Substitutions in a minibinder against a Helicobacter dihydroneopterin aldolase/epimerase

The site posed a problem of mixed chemistry: exposed hydrophobic side chains, largely on loops, lay beside charged and amide groups. A partner had to cover the former without leaving the latter short of water or hydrogen bonds. The target was a dihydroneopterin aldolase/epimerase domain-containing protein from an unclassified Helicobacter, and the binder had 77 residues. All structures and binding effects were computed rather than measured, and they may be mistaken.

Target sequence: MQSLTLIIENFELEAIIGILDFERKIPQKILLEGVFTYDYHDKDFIDYIRVKNLIKELLETKQYGLIEEALLDIIKHLKQNFNPITSISLTLKKPQITNDCIVGVKVNKTF

Starting binder, the first working design: MSEREREIRAALRAFAELVGENVGFPMPPADEGDVAELVEVYIQMGEHFLARNRLKPEARRRFRRMLRELKRIQREL

The two are predicted to dock like this:
């Protein structure tokens, strides 16, 4: 059994996210990046397509308020659907909300 | 669509272009939906961007001018 890490970078989506009045109505671009450490054995791997689809579905349907809330809920669902995962580092950024920086939140979770 | 509504939507389009040049956050389409609701949303977004973004002096003046125009339009609606 080996500990391996799945890497997802520059994952672009559009979503309703944020607490400002216009954010509740207007989808904005978000950038995701994550690393997912898991126990690998017998060719049982984490299918990155399934990981991306779960993240996409949650963001497109839940219309989260705070980025913190989104990250914590997404991590919960990822662990529930991918039991071999032992840690997740997930970052969500809102590149359009300001013109002088890119703001985001990162969560690190070990199971 | 009335001539006045067409004029108002043109003002919204001009402001959306200014926002796109300076901020990049997507504006709702100026030619879709209720004009009074669009004007209200554009004002809220414009004031937020003016307060929270770094703008060159010229762009800041244009933001203020167009926001004044939109607020005048809002009062007539």
């Amino acid at each position: 059994m080996q500990s391996l890490t799945l890497i997802i970078e520059n994952f672009e989506l559009e979503a309703i996210i944020g607490i400002l009045d216009f954010e509740r109505k207007i989808p904005q671009k978000i950038l995701l990046e994550g690393v997912f450490t898991y126990d690998y054995h017998d060719k049982d791997f984490i299918d990155y397509i399934r990981v991306k689809n779960l993240i996409k579905e949650l963001l497109e349907t839940k219309q989260y308020g705070l980025i913190e809330e989104a990250l914590l809920d997404i991590i919960k669902h990822l662990k529930q659907n991918f039991n071999p995962i032992t840690s997740i580092s997930l970052t969500l950024k809102k590149p359009q909300i300001t013109n002088d920086c890119i703001v985001g939140v990162k969560v690190n979770k070990t199971f | 669509m009335s001539e006045r509504e067409r004029e108002i939507r043109a003002a919204l389009r001009a402001f959306a272009e200014l926002v796109g040049e300076n901020v990049g956050f997507p504006m709702p389409p100026a030619d879709e939906g209720d004009v009074a609701e669009l004007v209200e949303v554009y004002i809220q977004m414009g004031e937020h961007f003016l307060a929270r973004n770094r703008l060159k002096p010229e762009a800041r003046r244009r933001f203020r001018r167009m926001l004044r125009e939109l607020k005048r339009i809002q009062r007539e609606l």

1. Compared with the working design, the binder carrying Gln44Tyr + Asn53Ser showed a large predicted loss of affinity. Gln44, in the second helix, had only grazed target Asp21, while the loop residue Asn53 had hydrogen-bonded to the backbone of target Asn99. The variant could not be placed reliably, so its new contacts were unknown. Tyrosine's bulk or serine's shorter reach could have contributed.

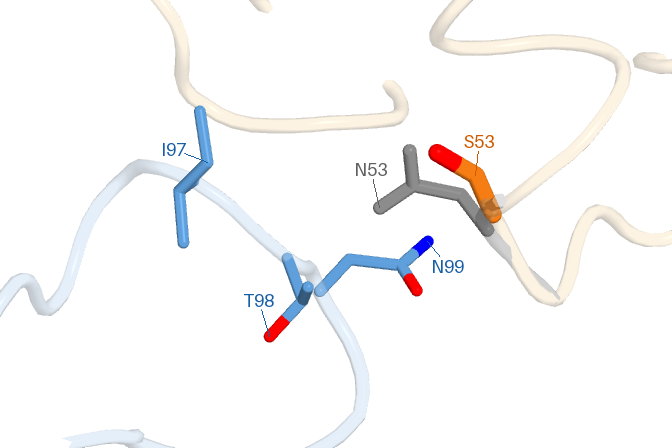
Asn53Ser near target Ile97, Thr98 and Asn99, laid onto the earlier pose, with the old side chain gray, the new one orange and target residues blue. The close-ups each come from a single predicted structure, whose polar contacts are dashed; the text counts only contacts that most of the models share.

2. Gly24Ile + Phe25Tyr + Arg52Tyr was predicted to be a weaker binder than the working design. Binder Phe25 had reached from its loop to target Phe22, Ile26, Gln28, Gln96 and Ile97, whereas Gly24 and Arg52 had been peripheral. No dependable pose emerged. A hydroxyl may have been awkward in that partly hydrophobic patch, or isoleucine may have restricted a loop that needed glycine's flexibility.

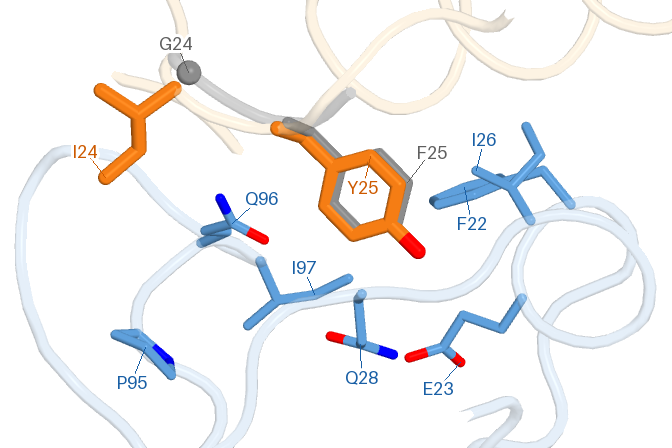
Phe25Tyr and Gly24Ile with target Phe22, Ile26, Gln28, Gln96 and Ile97.

3. With Phe25His + Pro28Lys + Phe49Met, the binder was expected to bind less strongly. Binder Phe25 and Pro28 had both touched target Ile26, and Phe49, in the second helix, had rested against target Phe22. The new arrangement was uncertain, but a more polar ring and a charged chain seemed poor replacements for hydrophobic cover.

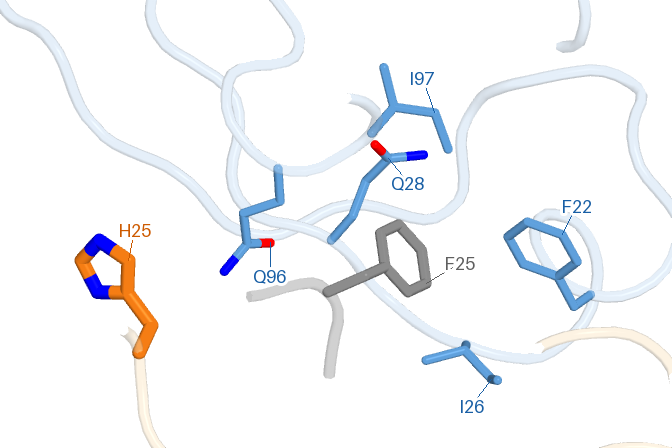
Phe25His, laid onto the earlier pose, with target Phe22, Ile26, Gln28, Gln96 and Ile97.

4. In predicted binding, Glu40Arg + Met45Ala + His48Phe was a large improvement over the working design. All three lay in the second helix. Glu40 had made no lasting contact, but Arg40 formed a salt bridge with target Asp21. Phe48 kept histidine's contacts with target Leu20 and Phe22 and added Ile97, plausibly a better match for these nonpolar groups. Ala45 still touched target Phe22, although both it and binder Phe25 lost Ile26. Binder Pro28 and Glu37 now met target Lys25, the latter through a salt bridge. No single substitution could be credited, and all three entered the working design.

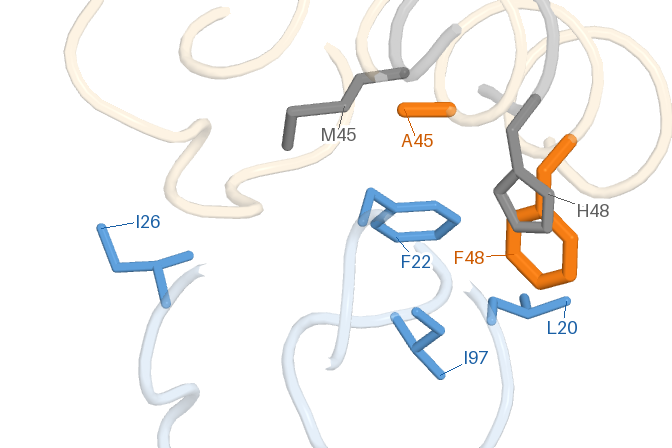
His48Phe and Met45Ala with target Leu20, Phe22, Ile26 and Ile97.

5. Taken as a pair, Phe25Leu + Arg54Lys appeared in the prediction to disfavor binding strongly. Binder Phe25 had contacted target Phe22, Gln28, Gln96 and Ile97. Arg54, in a loop, had made a backbone hydrogen bond to target Asn99 and a salt bridge with Asp100. The variant's position was unresolved. Hydrophobicity and charge were both conserved, so the shape of the ring or of the guanidinium group may have mattered.

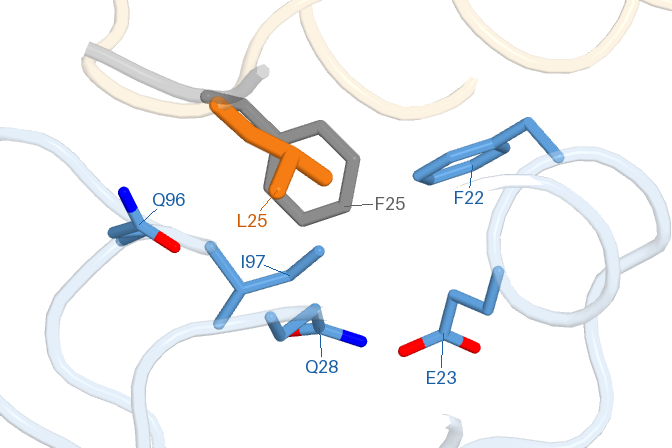
Phe25Leu with target Phe22, Glu23, Gln28, Gln96 and Ile97.

6. The modeling suggested that Pro28Lys + Gln44Lys + Phe49Met greatly loosened binding. In the working design, Gln44 hydrogen-bonded to the backbone of target Asp21 and Phe22, Pro28 lay against target Lys25 and Ile26, and Phe49 touched target Phe22. No trustworthy complex resulted. Lysine at 28 may have been repelled by target Lys25, and lysine at 44 may not have reproduced the amide's bonds.

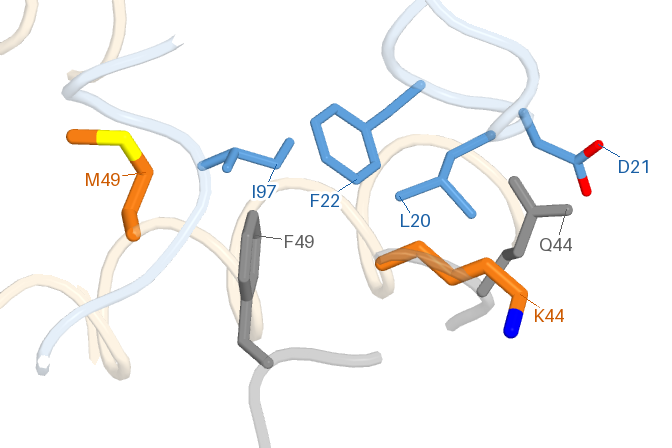
Gln44Lys and Phe49Met with target Leu20, Asp21, Phe22 and Ile97.

7. Relative to the working design, Met27Ser + Arg40Met + Phe48His showed a large drop in computed affinity, and its placement was doubtful. Binder Met27 had merely brushed target Ile26. The other substitutions removed the charge that paired with target Asp21 and returned a polar ring to the position facing Leu20, Phe22 and Ile97. This was consistent with a role for Arg40 or Phe48, without separating them.

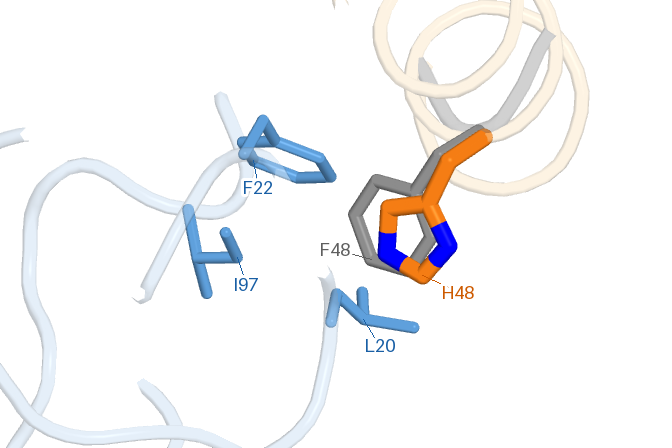
Phe48His, laid onto the earlier pose, with target Leu20, Phe22 and Ile97.

8. Val23Lys + Pro26Asp + Phe49Met was modeled as a much weaker binder. Val23, in the first helix, had loosely bordered target residues Gln96 to Asn99, and Pro26 had leaned on Gln96. Without a credible pose, the cost of two new charges could not be distinguished from that of losing the Phe49 ring beside target Phe22.

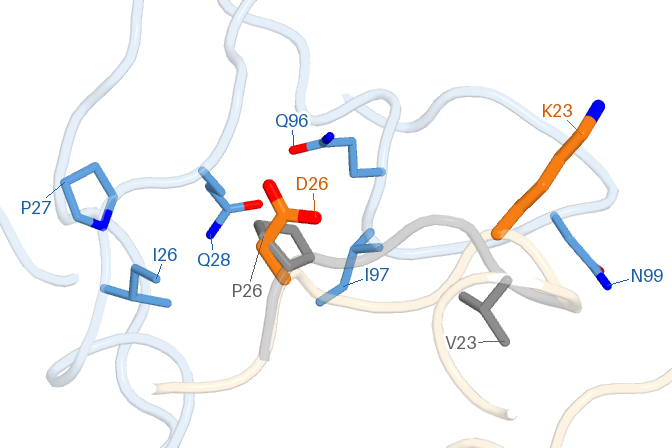
Pro26Asp and Val23Lys, laid onto the earlier pose, with target Ile26, Gln28, Gln96, Ile97 and Asn99.

9. Given Val23Thr + Pro26His + Phe48Glu, the binder was predicted to bind far less strongly, and it found no well-defined position. The first two substitutions lay near target Gln96. The third was the likeliest cause on chemical grounds, since a carboxylate among target Leu20, Phe22 and Ile97 would shed water without gaining a partner.

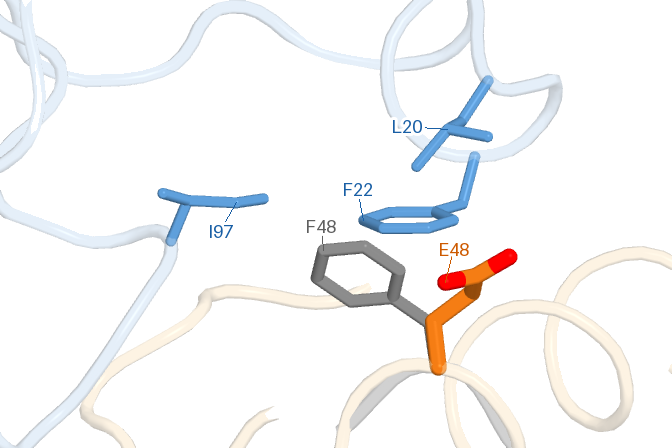
Phe48Glu, laid onto the earlier pose, with target Leu20, Phe22 and Ile97.

10. For predicted binding, Phe25Leu + Ala45Gly + Phe49Tyr was a long step backward. All three original residues had touched target Phe22, so the cover around that ring was altered from several sides at once. Glycine also tends to destabilize a helix. These remained conjectures, because the complex was poorly determined.

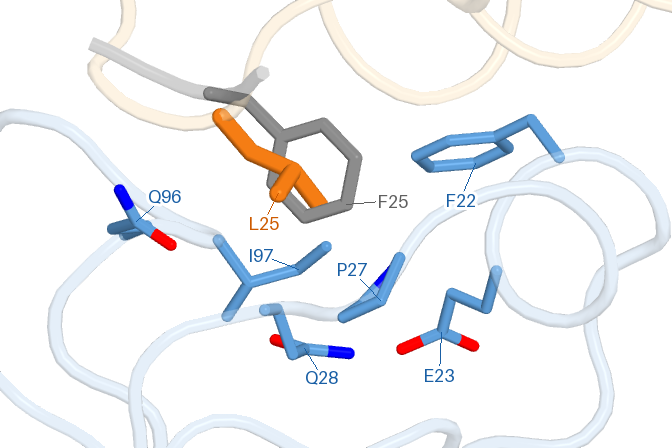
Phe25Leu with target Phe22, Glu23, Gln28, Gln96 and Ile97.

11. Taken together, Val41Leu + Asn53Ala appeared to favor binding in the model. Leu41, in the second helix, retained valine's contacts with target Phe22 and Lys25 and extended to Asp21. Ala53 gave up the hydrogen bond to target Asn99, which was evidently dispensable here. Binder Phe49 gained target Ile97, while Glu37 no longer lay closely against target Lys25. Leucine's longer reach and better helix propensity may have helped, though neither substitution was tested alone. Both were carried forward.

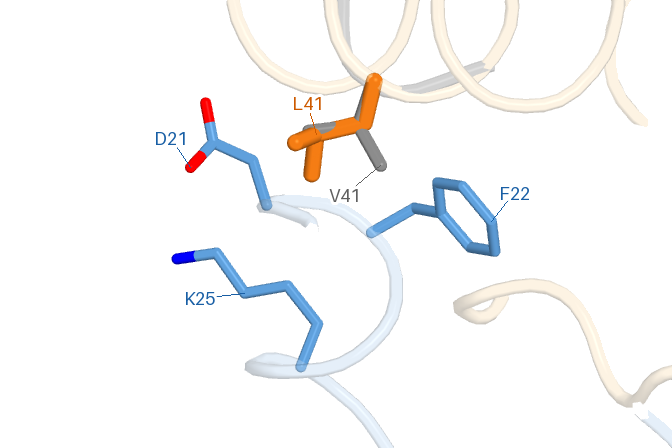
Val41Leu with target Asp21, Phe22 and Lys25.

12. The modeled complex indicated that Phe49Tyr + Arg54Val loosened binding. Tyr49 stayed against target Phe22 but traded its nonpolar contact with Ile97 for a hydrogen bond to that residue's backbone. Val54 kept the backbone bond to target Asn99 and the contact with Asp100, and binder Phe25 gained target Glu23. The contacts did not clearly explain the result. Burying a hydroxyl, or removing a positive charge near Asp100, may have cost more than the new bond returned.

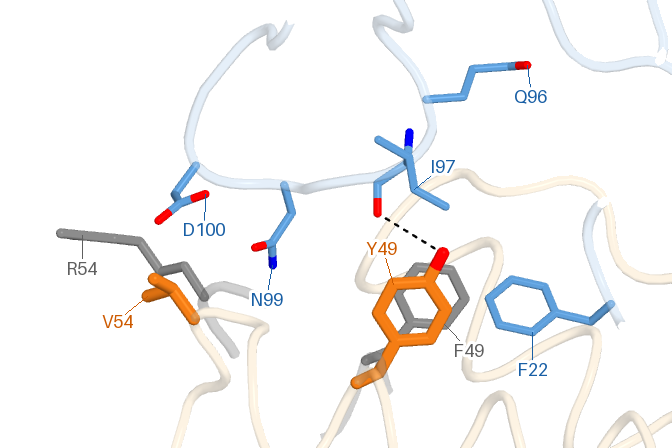
Phe49Tyr and Arg54Val with target Phe22, Gln96, Ile97, Asn99 and Asp100.

13. Against the working design, Gly24Gln + Arg52Glu + Ala53Ser showed a steep fall in predicted affinity, with no reliable binding mode. Binder Gly24 had made a backbone hydrogen bond to target Gln96, which a side chain might have disturbed by reshaping the loop. Arg52 and Ala53 had been marginal, but glutamate at 52 would have put a like charge near target Asp100.

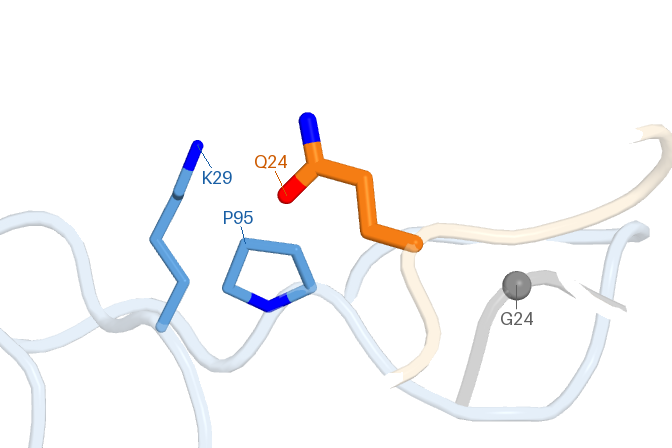
Gly24Gln with target Lys29 and Pro95.

14. Val23Tyr + Gln44Met was expected to be a far weaker binder, and its orientation remained unsettled. Methionine resembles glutamine in length but could not have supplied its hydrogen bonds to the backbone of target Asp21 and Phe22. Tyrosine at 23 may also have been too bulky beside target Gln96, Thr98 and Asn99.

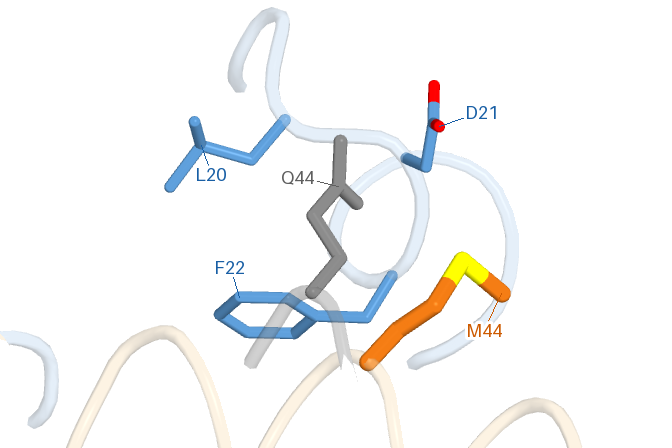
Gln44Met with target Leu20, Asp21 and Phe22.

15. Once given Asn22His + Gln44Lys + Ala53Tyr, the binder was computed to bind much less strongly. Binder Asn22, in the first helix, had bonded to target Asn99 through its backbone, which histidine could in principle also have done. Losing the Gln44 amide or crowding target Asn99 with tyrosine seemed likelier causes, but the model was too uncertain to tell.

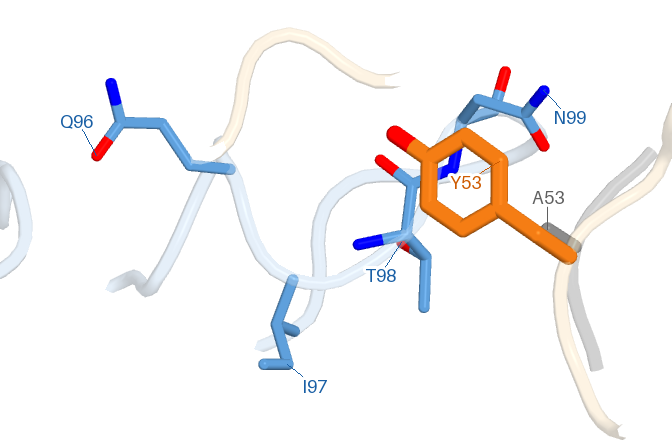
Ala53Tyr with target Gln96, Ile97, Thr98 and Asn99.

16. In predicted binding, Phe25Trp + Ala45Gly was a major setback and gave no convincing complex. Tryptophan may have overfilled the space between target Phe22, Gln28, Gln96 and Ile97, while glycine removed the methyl group touching Phe22. Smaller, larger and more polar replacements for binder Phe25 had all fared worse, though always alongside other substitutions.

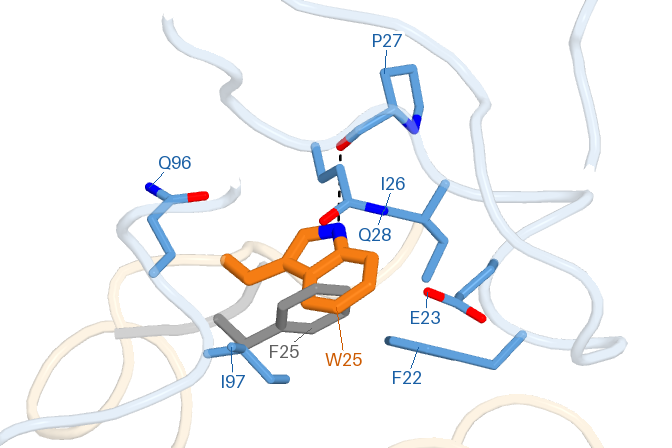
Phe25Trp with target Phe22, Ile26, Gln28, Gln96 and Ile97.

17. As a set, Pro26Ser + Pro28Leu + Gln44Ser appeared to favor binding in the prediction. Ser26 hydrogen-bonded to target Gln96, which proline had only touched. Leu28 met target Ile26, whereas Pro28 had last rested on Lys25. Ser44 replaced glutamine's bonds to the target backbone with a hydrogen bond to Asp21, so a small polar residue also served there. Binder Phe25 regained target Ile26 but left Ile97, Leu41 lost Asp21, and Phe49 lost Phe22. Removing both prolines may have let the loop settle differently. All three joined the working design, their separate contributions unknown.

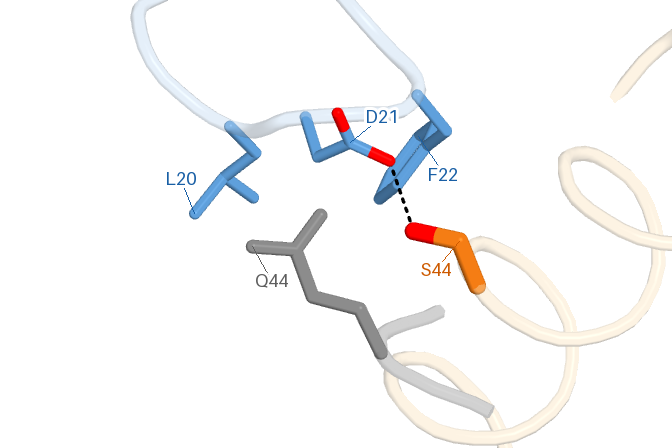
Gln44Ser with target Leu20, Asp21 and Phe22.

18. The modeling suggested that Leu41Gln + Ala53Gln + Arg54Tyr loosened binding considerably, and it offered no secure pose. Binder Leu41 had lain along target Lys25, Ala53 had skimmed target Asn99, and Arg54 had formed a salt bridge with target Asp100. Losing that charge pair, or the nonpolar surface beside the lysine's chain, could have been responsible.

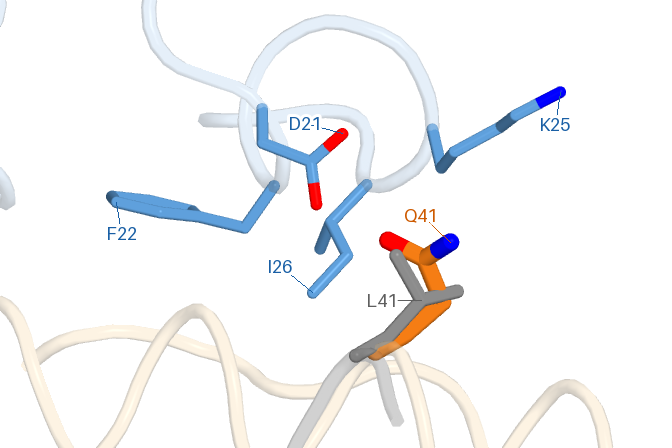
Leu41Gln with target Asp21, Phe22, Lys25 and Ile26.

Variant 17 was the best design overall, with a confidently modeled interface and predicted binding far better than at the start. It carried Pro26Ser + Pro28Leu + Glu40Arg + Val41Leu + Gln44Ser + Met45Ala + His48Phe + Asn53Ala.

Final sequence: MSEREREIRAALRAFAELVGENVGFSMLPADEGDVAELVRLYISAGEFFLARARLKPEARRRFRRMLRELKRIQREL

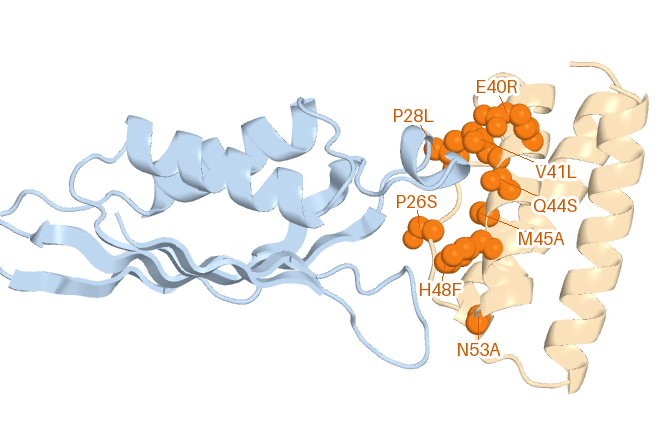
The final complex, with the target pale blue, the binder pale orange and side chains that differ from the start as orange spheres.

The predictions favored a hydrophobic center built on binder Phe25, against target Phe22, Ile26, Gln28 and Gln96, and binder Phe48, against target Leu20, Phe22 and Ile97. Around these rings they favored nonpolar side chains: Phe49 for target Ile97, a small Ala45 for Phe22, Leu28 for Ile26 and Leu41 for Lys25.

At the rim, they favored positive charge facing the target's aspartates, with binder Arg40 at Asp21 and Arg54 at Asp100. Neutral hydrogen-bonding residues suited position 44, beside target Asp21, and position 26, where serine met target Gln96. The binder's backbone engaged target Asn99 at positions 22 and 54, and Gln96 at Gly24, while alanine sufficed at 53.

The predictions argued against replacing binder Phe25, Phe49 or Gly24, and against polar residues at 48, glycine at 45, lysine at 28, and lysine, methionine or tyrosine at 44. Every substitution was tested in combination, so these preferences remained inferences.